A nanobody against an EF-Tu-like domain

The starting design is a nanobody that sits across the beta strands of a Virgisporangium translation elongation factor EF-Tu-like domain-containing protein, possibly shown as just one domain.

Target: MRGDHAAIVVGVGLFKRRSQELFSIPEPAAPQSAGFRLVVSDVFVIAQRGTVVTGTVEAGVLAMGARVTIERAGRPPLTAEVAAIEMVRRTVRSAAAGDSIGLLFKGLARGEVTAGDVVRT

Starting nanobody: QVQLQESGGGLVQAGGSLRLSCAASGSISNKYSVGWYRQAPGKLRELVAAIPGRDITLYADSVKGRFTISRDNAKNTVYLQMNSLKAEDTAVYYCNARRYSRGELLEYWGQGTQVTVSS

This is the structural model for those sequences.
């Protein structure tokens, strides 16, 4: 911690980041009146990162870390965990109806999800 | 139905910049996901950057911070600004546009433009 300041405390974003992280962990307490629903518009595989599924949220609220069901025409549904939620140039902790988002999944193989599939809770 | 033509490729020194353009023969509105992919010899084609729909941008980790994708819907053109180029960016770069509508996936590819980064 030699980000010495002239005084006692450093600097910096480090301790604030730790505090923020403890207090800003999201809770999946959002109302579940309609449940989450998103029709997949496109799917992108990003090397070494995972699969991003995009669409506009039709109903409900989804938090990072939630497990979802992906309905697939002609194939059994999948269950997967949302590793991140992407919006315009930023990662968010939750998404709600009307949002255009990308959902990152780390465990989906190429071809397991296609446009038209439905992500729901 | 839509034809995509890439331009702006060429030979460039490491550390340099190039801007790729992808002109579309028809409207590629915000209902299209647009993107750039690349393929180096002996490797699989990989995503470089995409604009799914309207507002989201996605980048491969290997190019994040160096490349910027954009589109100009009035000109039906998609751009890739490539800065701080490295030898590993050498590849054929392909433009892609995709749209899911009424149960149908429409997908279009350009023929590619070569980018070569020399040391």

Numbering is sequential along each chain, with no antibody scheme. The binder's Leu47, Ala50, Pro52 and Leu58 surround target Phe44. Beside them, binder Ser33 hydrogen bonds to target Asp42, while binder Arg98 forms a salt bridge with that aspartate and a hydrogen bond to the target's Val43 backbone. All structures and binding effects here come from computation, not experiment. Substitutions are always in the binder, and each mutant is compared with the working design, the best so far.

We begin with Leu58 to Tyr and Tyr100 to Trp. The leucine rests on target Phe44 and Val52, the tyrosine on target Ala115 and Gly116. This mutant is expected to be a far weaker binder. It has no reliable pose, and either larger side chain could be crowding the interface.

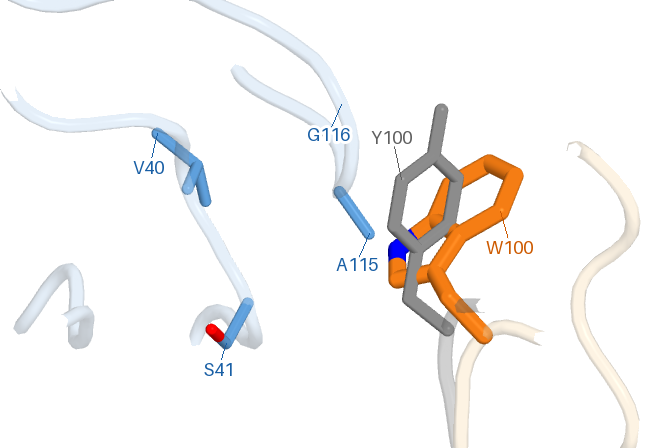
Tyr100 to Trp, overlaid on the earlier pose near target Ser41, Ala115 and Gly116, with the old side chain gray, the new orange and target residues blue. Dashes in these pictures mark polar contacts in a single prediction; the text counts only contacts that most of the models share.

Arg54 to Gly and Leu105 to Thr replace residues with no consistent target contact. The mutant is superior by the score and becomes the working design. Gly54 still makes no steady contact and Thr105 only grazes target Ala115, so contacts do little to explain the gain.

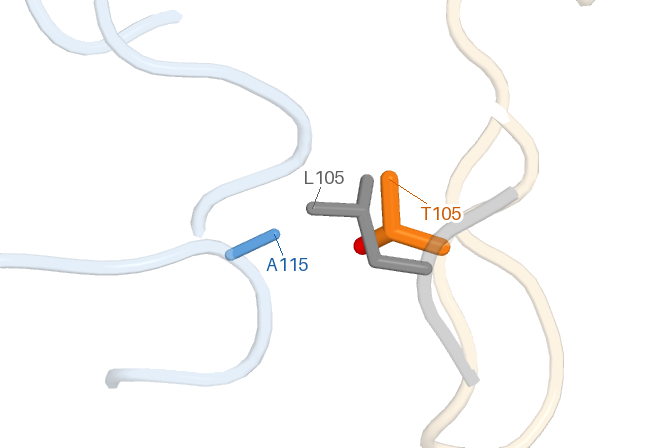
Leu105 to Thr beside target Ala115.

Next come Pro52 to Tyr and Ile56 to Leu, in CDR2. The proline touches target Phe44 and Thr54, the isoleucine target Ser100 and Ile101. A stronger binder is expected, and both substitutions carry forward. Tyr52 adds target Gly102, and Leu56 adds target Glu86, Met87 and Val88. Binder Ser33 and Leu58 also gain target Phe44 and Ile46 respectively, and binder Asp61 forms a salt bridge with target Arg49. Broader coverage probably explains the pair's benefit.

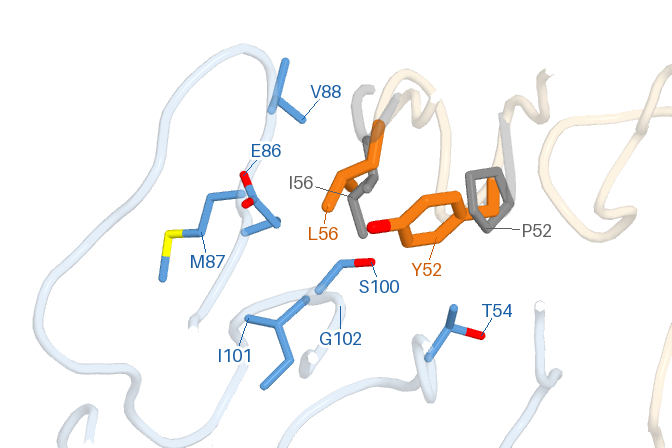
Pro52 to Tyr and Ile56 to Leu with target Thr54, Glu86, Met87, Val88 and Gly102.

Leu58 to Phe is paired with Tyr59 to Gln. Leu58 now lies against target Phe44, Ile46 and Val52, while Tyr59 brushes target Ile46 and Arg49. By the score, the mutant is far inferior. Phe58 loses target Val52, and Gln59 only skims the arginine. A flat ring may fit this hydrophobic patch less well than leucine.

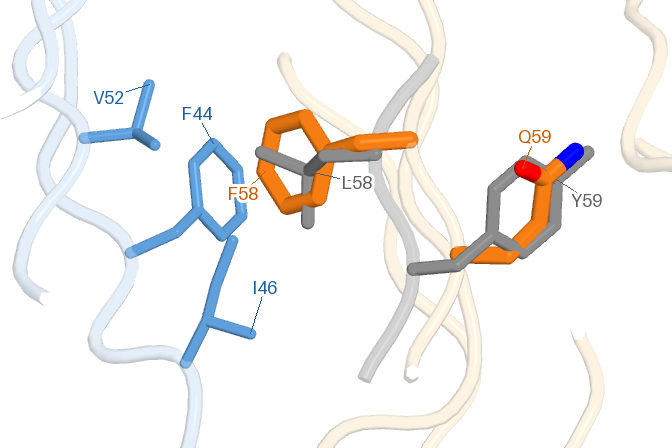
Leu58 to Phe and Tyr59 to Gln near target Phe44, Ile46 and Val52.

Consider Tyr52 to Ser with Leu56 to Phe. The tyrosine covers target Phe44, Thr54 and Gly102; the leucine covers target Glu86 to Val88, Ser100 and Ile101. The result is expected to be a weaker binder. The pose shifts, Ser52 has no steady contact, and Phe56 moves toward target Val52, Thr54 and Gly102, perhaps only partly replacing the lost tyrosine ring.

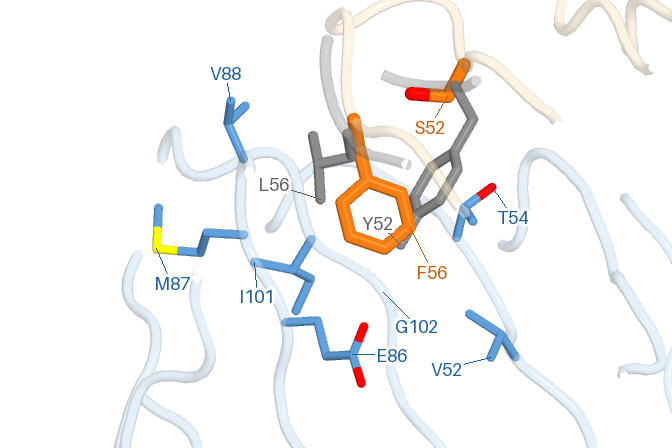
Tyr52 to Ser and Leu56 to Phe with target Val52, Thr54, Met87 and Gly102.

Leu58 to Asn and Tyr59 to Pro alter the leucine on the target's Phe44 patch and its lightly touching neighbor. This mutant is far inferior by the score, with no dependable pose. Asparagine brings a polar group to a greasy surface, and proline may distort the binder's strand.

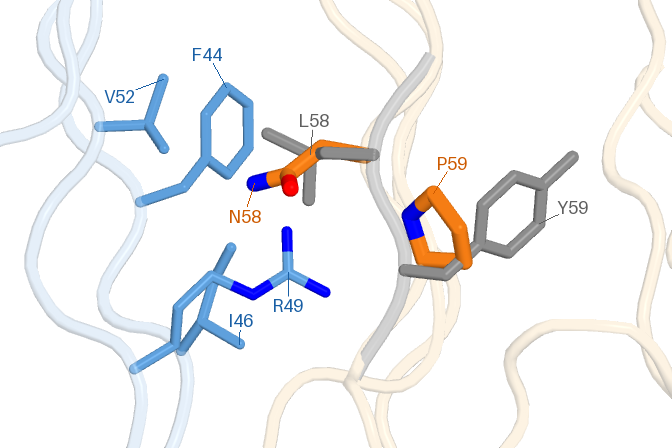
Leu58 to Asn and Tyr59 to Pro, overlaid on the earlier pose near target Phe44, Ile46, Arg49 and Val52.

Leu56 to Val shortens the side chain lying around target Met87, and Arg98 to His changes the CDR3 partner of target Asp42 and Val43. We expect a much weaker binder. In a shifted pose, Val56 keeps only target Glu86 and Met87, and His98 holds no steady contact. Histidine, shorter and mostly neutral, probably cannot replace arginine's salt bridge.

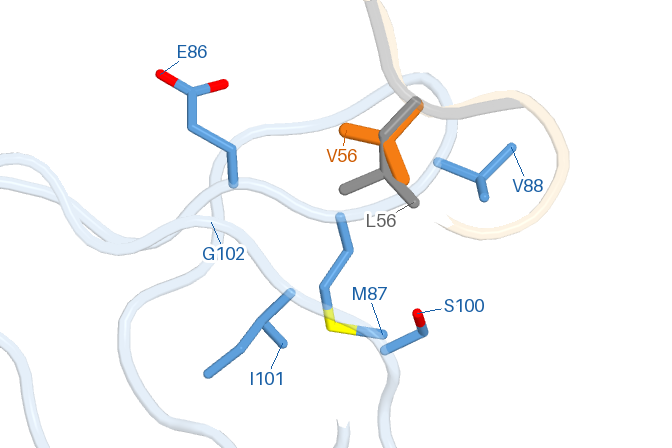
Leu56 to Val with target Glu86, Met87, Val88 and Ile101.

Gly53 to Asn adds a side chain where the binder grazes target Ser100, and Leu56 to Phe enlarges the one around target Met87. The mutant is inferior by the score. Asn53 makes only glancing contacts, Phe56 loses target Glu86 and Ile101, and the salt bridge to target Arg49 disappears. The extra bulk may unseat CDR2.

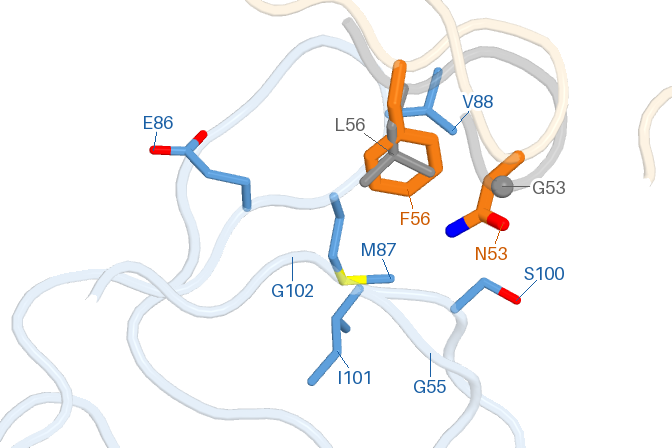
Gly53 to Asn and Leu56 to Phe with target Gly55, Met87, Val88 and Ser100.

Gly53 to Tyr and Tyr59 to Trp involve residues that just reach the target, at Ser100 and at Ile46 and Arg49 respectively. A far weaker binder is expected. Tyr53 settles against target Thr54, Gly55 and Ser100, while Trp59 brushes only target Ile46. These added contacts do not explain the decline; the loop may need glycine's flexibility.

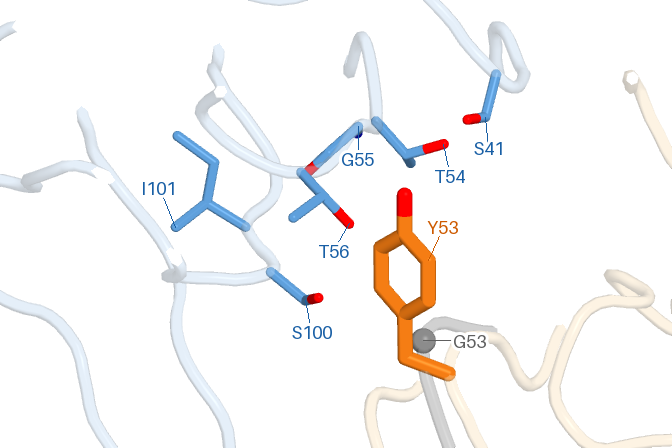
Gly53 to Tyr near target Thr54, Gly55 and Ser100, with the old binder overlaid on the new pose.

Ala50 to Phe enlarges a residue directly against target Phe44, while Thr105 to Leu undoes an earlier substitution at the rim, by target Ala115. The score rates this mutant far inferior. No convincing pose emerges, possibly because a ring cannot be accommodated in alanine's space without disturbing its neighbors.

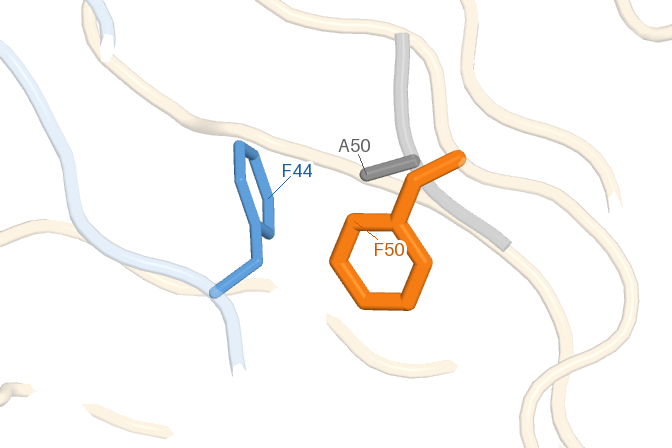
Ala50 to Phe beside target Phe44.

Ala50 to Met and Leu58 to Glu both alter residues touching target Phe44. The mutant is expected to be a much weaker binder, and its placement is uncertain. Methionine may crowd the ring, while glutamate would put a charge against hydrophobic side chains.

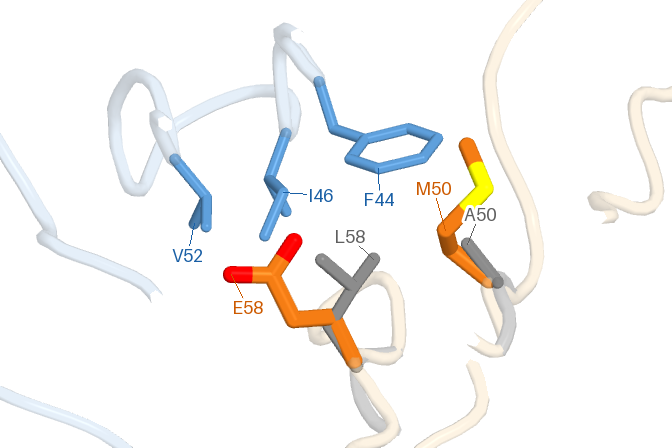
Ala50 to Met and Leu58 to Glu, overlaid on the earlier pose near target Phe44, Ile46 and Val52.

Now take Tyr59 to Lys and Tyr100 to Val. The former tyrosine skims target Ile46 and Arg49; the latter now rests on target Ser41, Ala115 and Gly116. The pair is far inferior by the score. Lys59 only grazes the isoleucine, and Val100 keeps just the serine. Valine seems too short to span the patch, and lysine may be unwelcome near target Arg49.

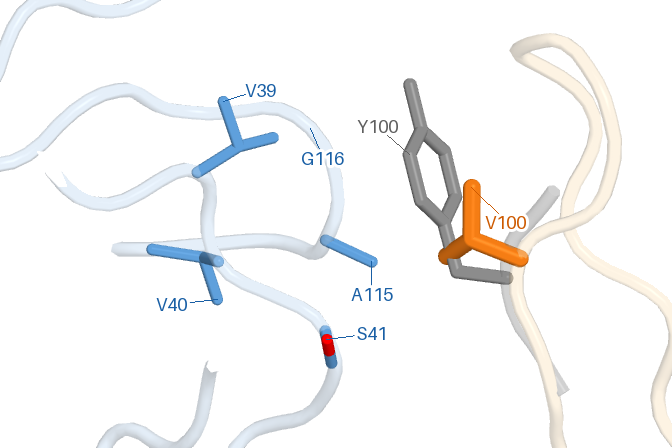
Tyr100 to Val with target Ser41, Ala115 and Gly116.

Tyr52 to Arg and Leu58 to Ile change two neighbors of target Phe44, which also touch target Gly102 and Val52 respectively. The expectation is a far weaker binder. Arg52 hydrogen bonds to target Ser41, Thr54 and Ser100 but leaves Phe44, and Ile58 loses target Val52. The new hydrogen bonds apparently cannot repay the lost hydrophobic packing.

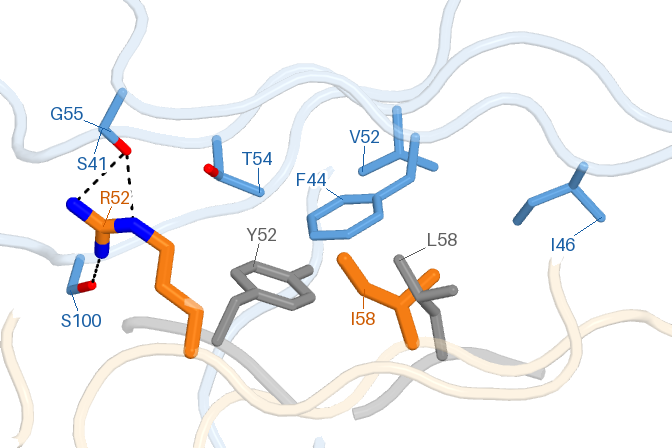
Tyr52 to Arg and Leu58 to Ile with target Ser41, Phe44, Val52, Thr54 and Ser100.

Ala50 to Phe, against target Phe44, is combined with Tyr59 to Leu, at the edge of target Ile46 and Arg49. By the score this is far inferior. Phe50 touches target Phe44 and Thr54, while Leu59 has no steady contact. Binder Tyr52 trades target Phe44 and Gly102 for Ser41, suggesting that the new ring displaces it.

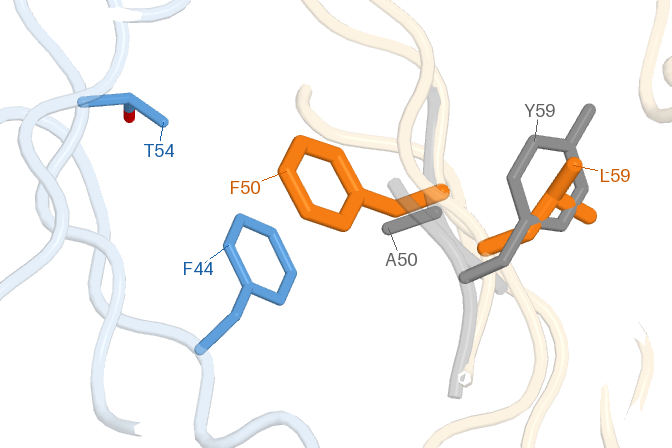
Ala50 to Phe and Tyr59 to Leu near target Phe44 and Thr54.

Ser33 to Asn changes the CDR1 residue bonded to target Asp42, and Leu58 to Pro changes the leucine on the target's Phe44 patch. This is expected to be a much weaker binder. Without a trustworthy pose, we can only suspect that asparagine is too bulky or that proline disrupts the strand.

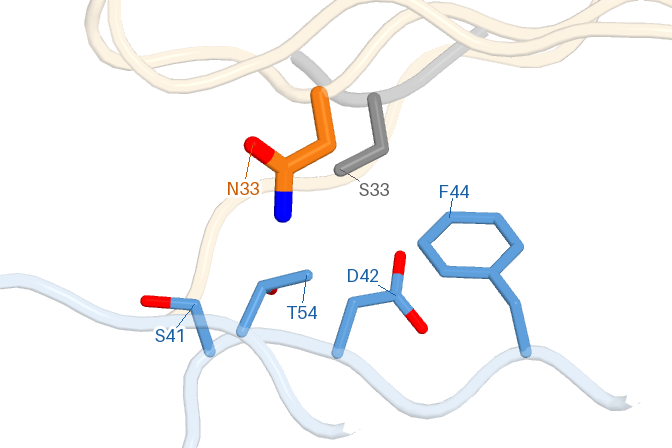
Ser33 to Asn with target Ser41, Asp42, Phe44 and Thr54.

Tyr52 to Asp and Leu56 to Phe replace the ring over target Phe44 and the leucine around target Met87. The mutant proves inferior by the score. Asp52 hydrogen bonds to target Thr54 but no longer covers Phe44, and Phe56 gains target Thr54 and Gly102 while losing Val88 and Ser100. Again, a polar contact seems a poor exchange for aromatic packing.

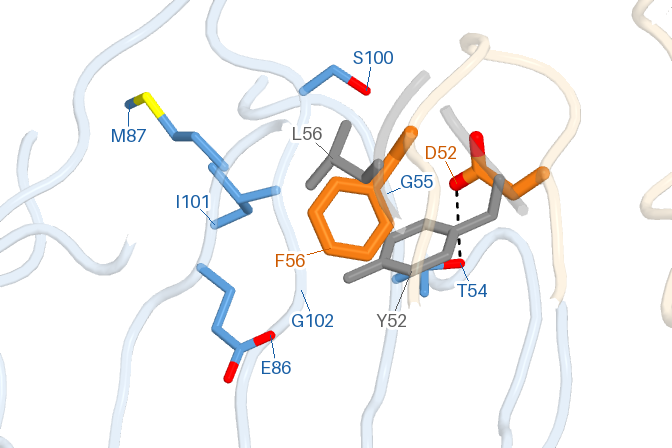
Tyr52 to Asp and Leu56 to Phe with target Thr54, Glu86, Met87 and Gly102.

Leu56 to Ile restores the original residue around target Met87, and Ser101 to Val changes a CDR3 residue with no steady contact. The mutant is expected to be a stronger binder and becomes the working design. Ile56 keeps target Glu86, Met87, Val88 and Ile101 but drops Ser100, while Val101 still lacks a stable contact. The contacts offer no clear reason, though branched side chains might stiffen the loops.

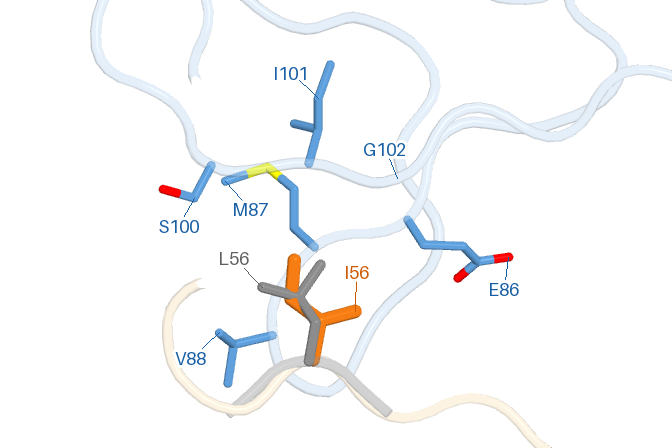
Leu56 to Ile with target Glu86, Met87, Val88 and Ile101.

Tyr59 to Leu, by target Ile46 and Arg49, comes with Tyr100 to Phe, over target Ser41, Ala115 and Gly116. The mutant is about level by the score, so the working design stays. Leu59 brushes the arginine, and Phe100 retains tyrosine's packing, suggesting that the hydroxyl is dispensable. Tolerance of Leu59 here also points to Phe50 as the problem in their earlier pairing.

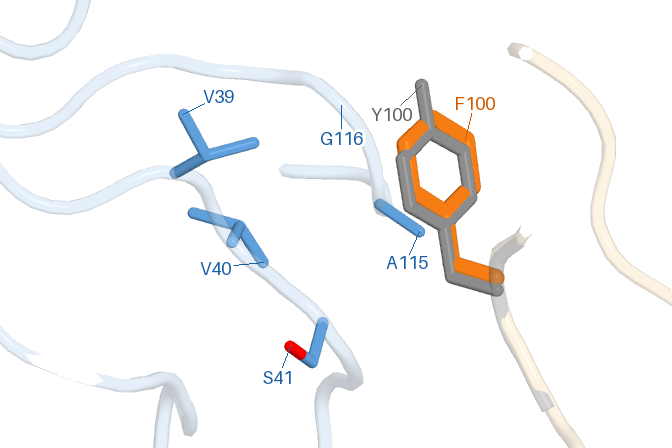
Tyr100 to Phe with target Ser41, Ala115 and Gly116.

Tyr100 to Asp replaces that same ring, and Thr105 to Ser trims the residue grazing target Ala115. A far weaker binder is expected. Asp100 only skims target Val40, Ser41, Ala115 and Gly116, Ser105 has no steady contact, and binder Arg98 approaches the like-charged target Arg110. A small charged group probably cannot cover this surface as a ring does.

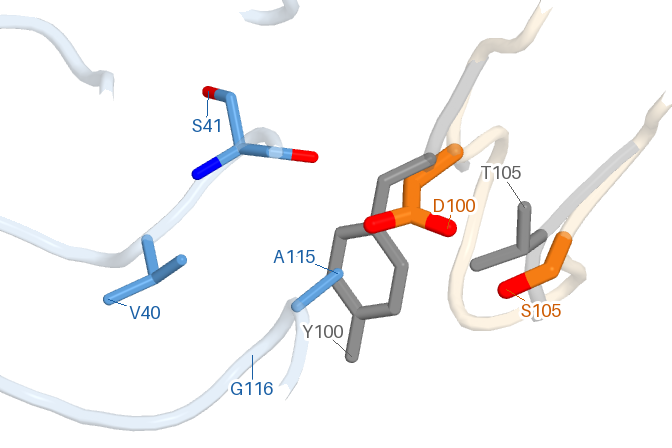
Tyr100 to Asp and Thr105 to Ser near target Val40, Ser41, Ala115 and Gly116, with the old binder overlaid on the new pose.

The best design overall carries Pro52 to Tyr, Arg54 to Gly, Ser101 to Val and Leu105 to Thr, with position 56 back at isoleucine. It is far superior to the start by the score, and its interface is predicted with confidence.

Final nanobody: QVQLQESGGGLVQAGGSLRLSCAASGSISNKYSVGWYRQAPGKLRELVAAIYGGDITLYADSVKGRFTISRDNAKNTVYLQMNSLKAEDTAVYYCNARRYVRGETLEYWGQGTQVTVSS

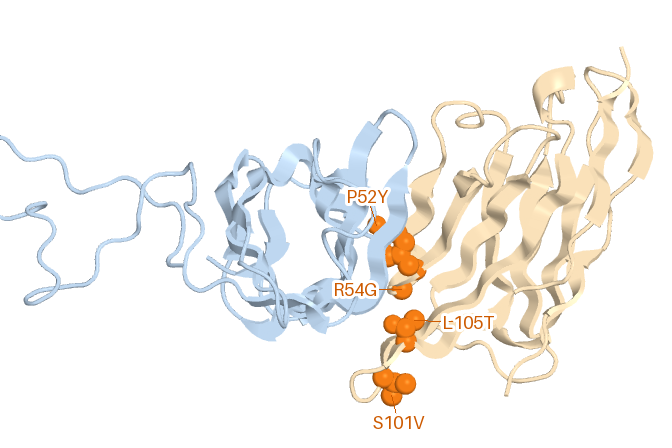
The final complex, with the target pale blue, the binder pale orange and side chains that differ from the start as orange spheres.

Because substitutions came in pairs, the preferences at single positions are inferences. The predictions favor a close hydrophobic fit around target Phe44, built from binder Leu47, a small Ala50, an aromatic Tyr52 and Leu58, which also reaches target Ile46 and Val52. For the target patch around Met87, they favor isoleucine or leucine at binder position 56.

On the polar side, they favor keeping binder Ser33 and Arg98 on target Asp42, and binder Asp61 opposite target Arg49. Target Ser41, Ala115 and Gly116 suit tyrosine or phenylalanine at binder position 100. In the binder, the predictions argue against bulk at positions 50 and 53, phenylalanine at 56, replacing Leu58, and trading the rings at 52 or 100 for small or charged side chains, even when new hydrogen bonds form.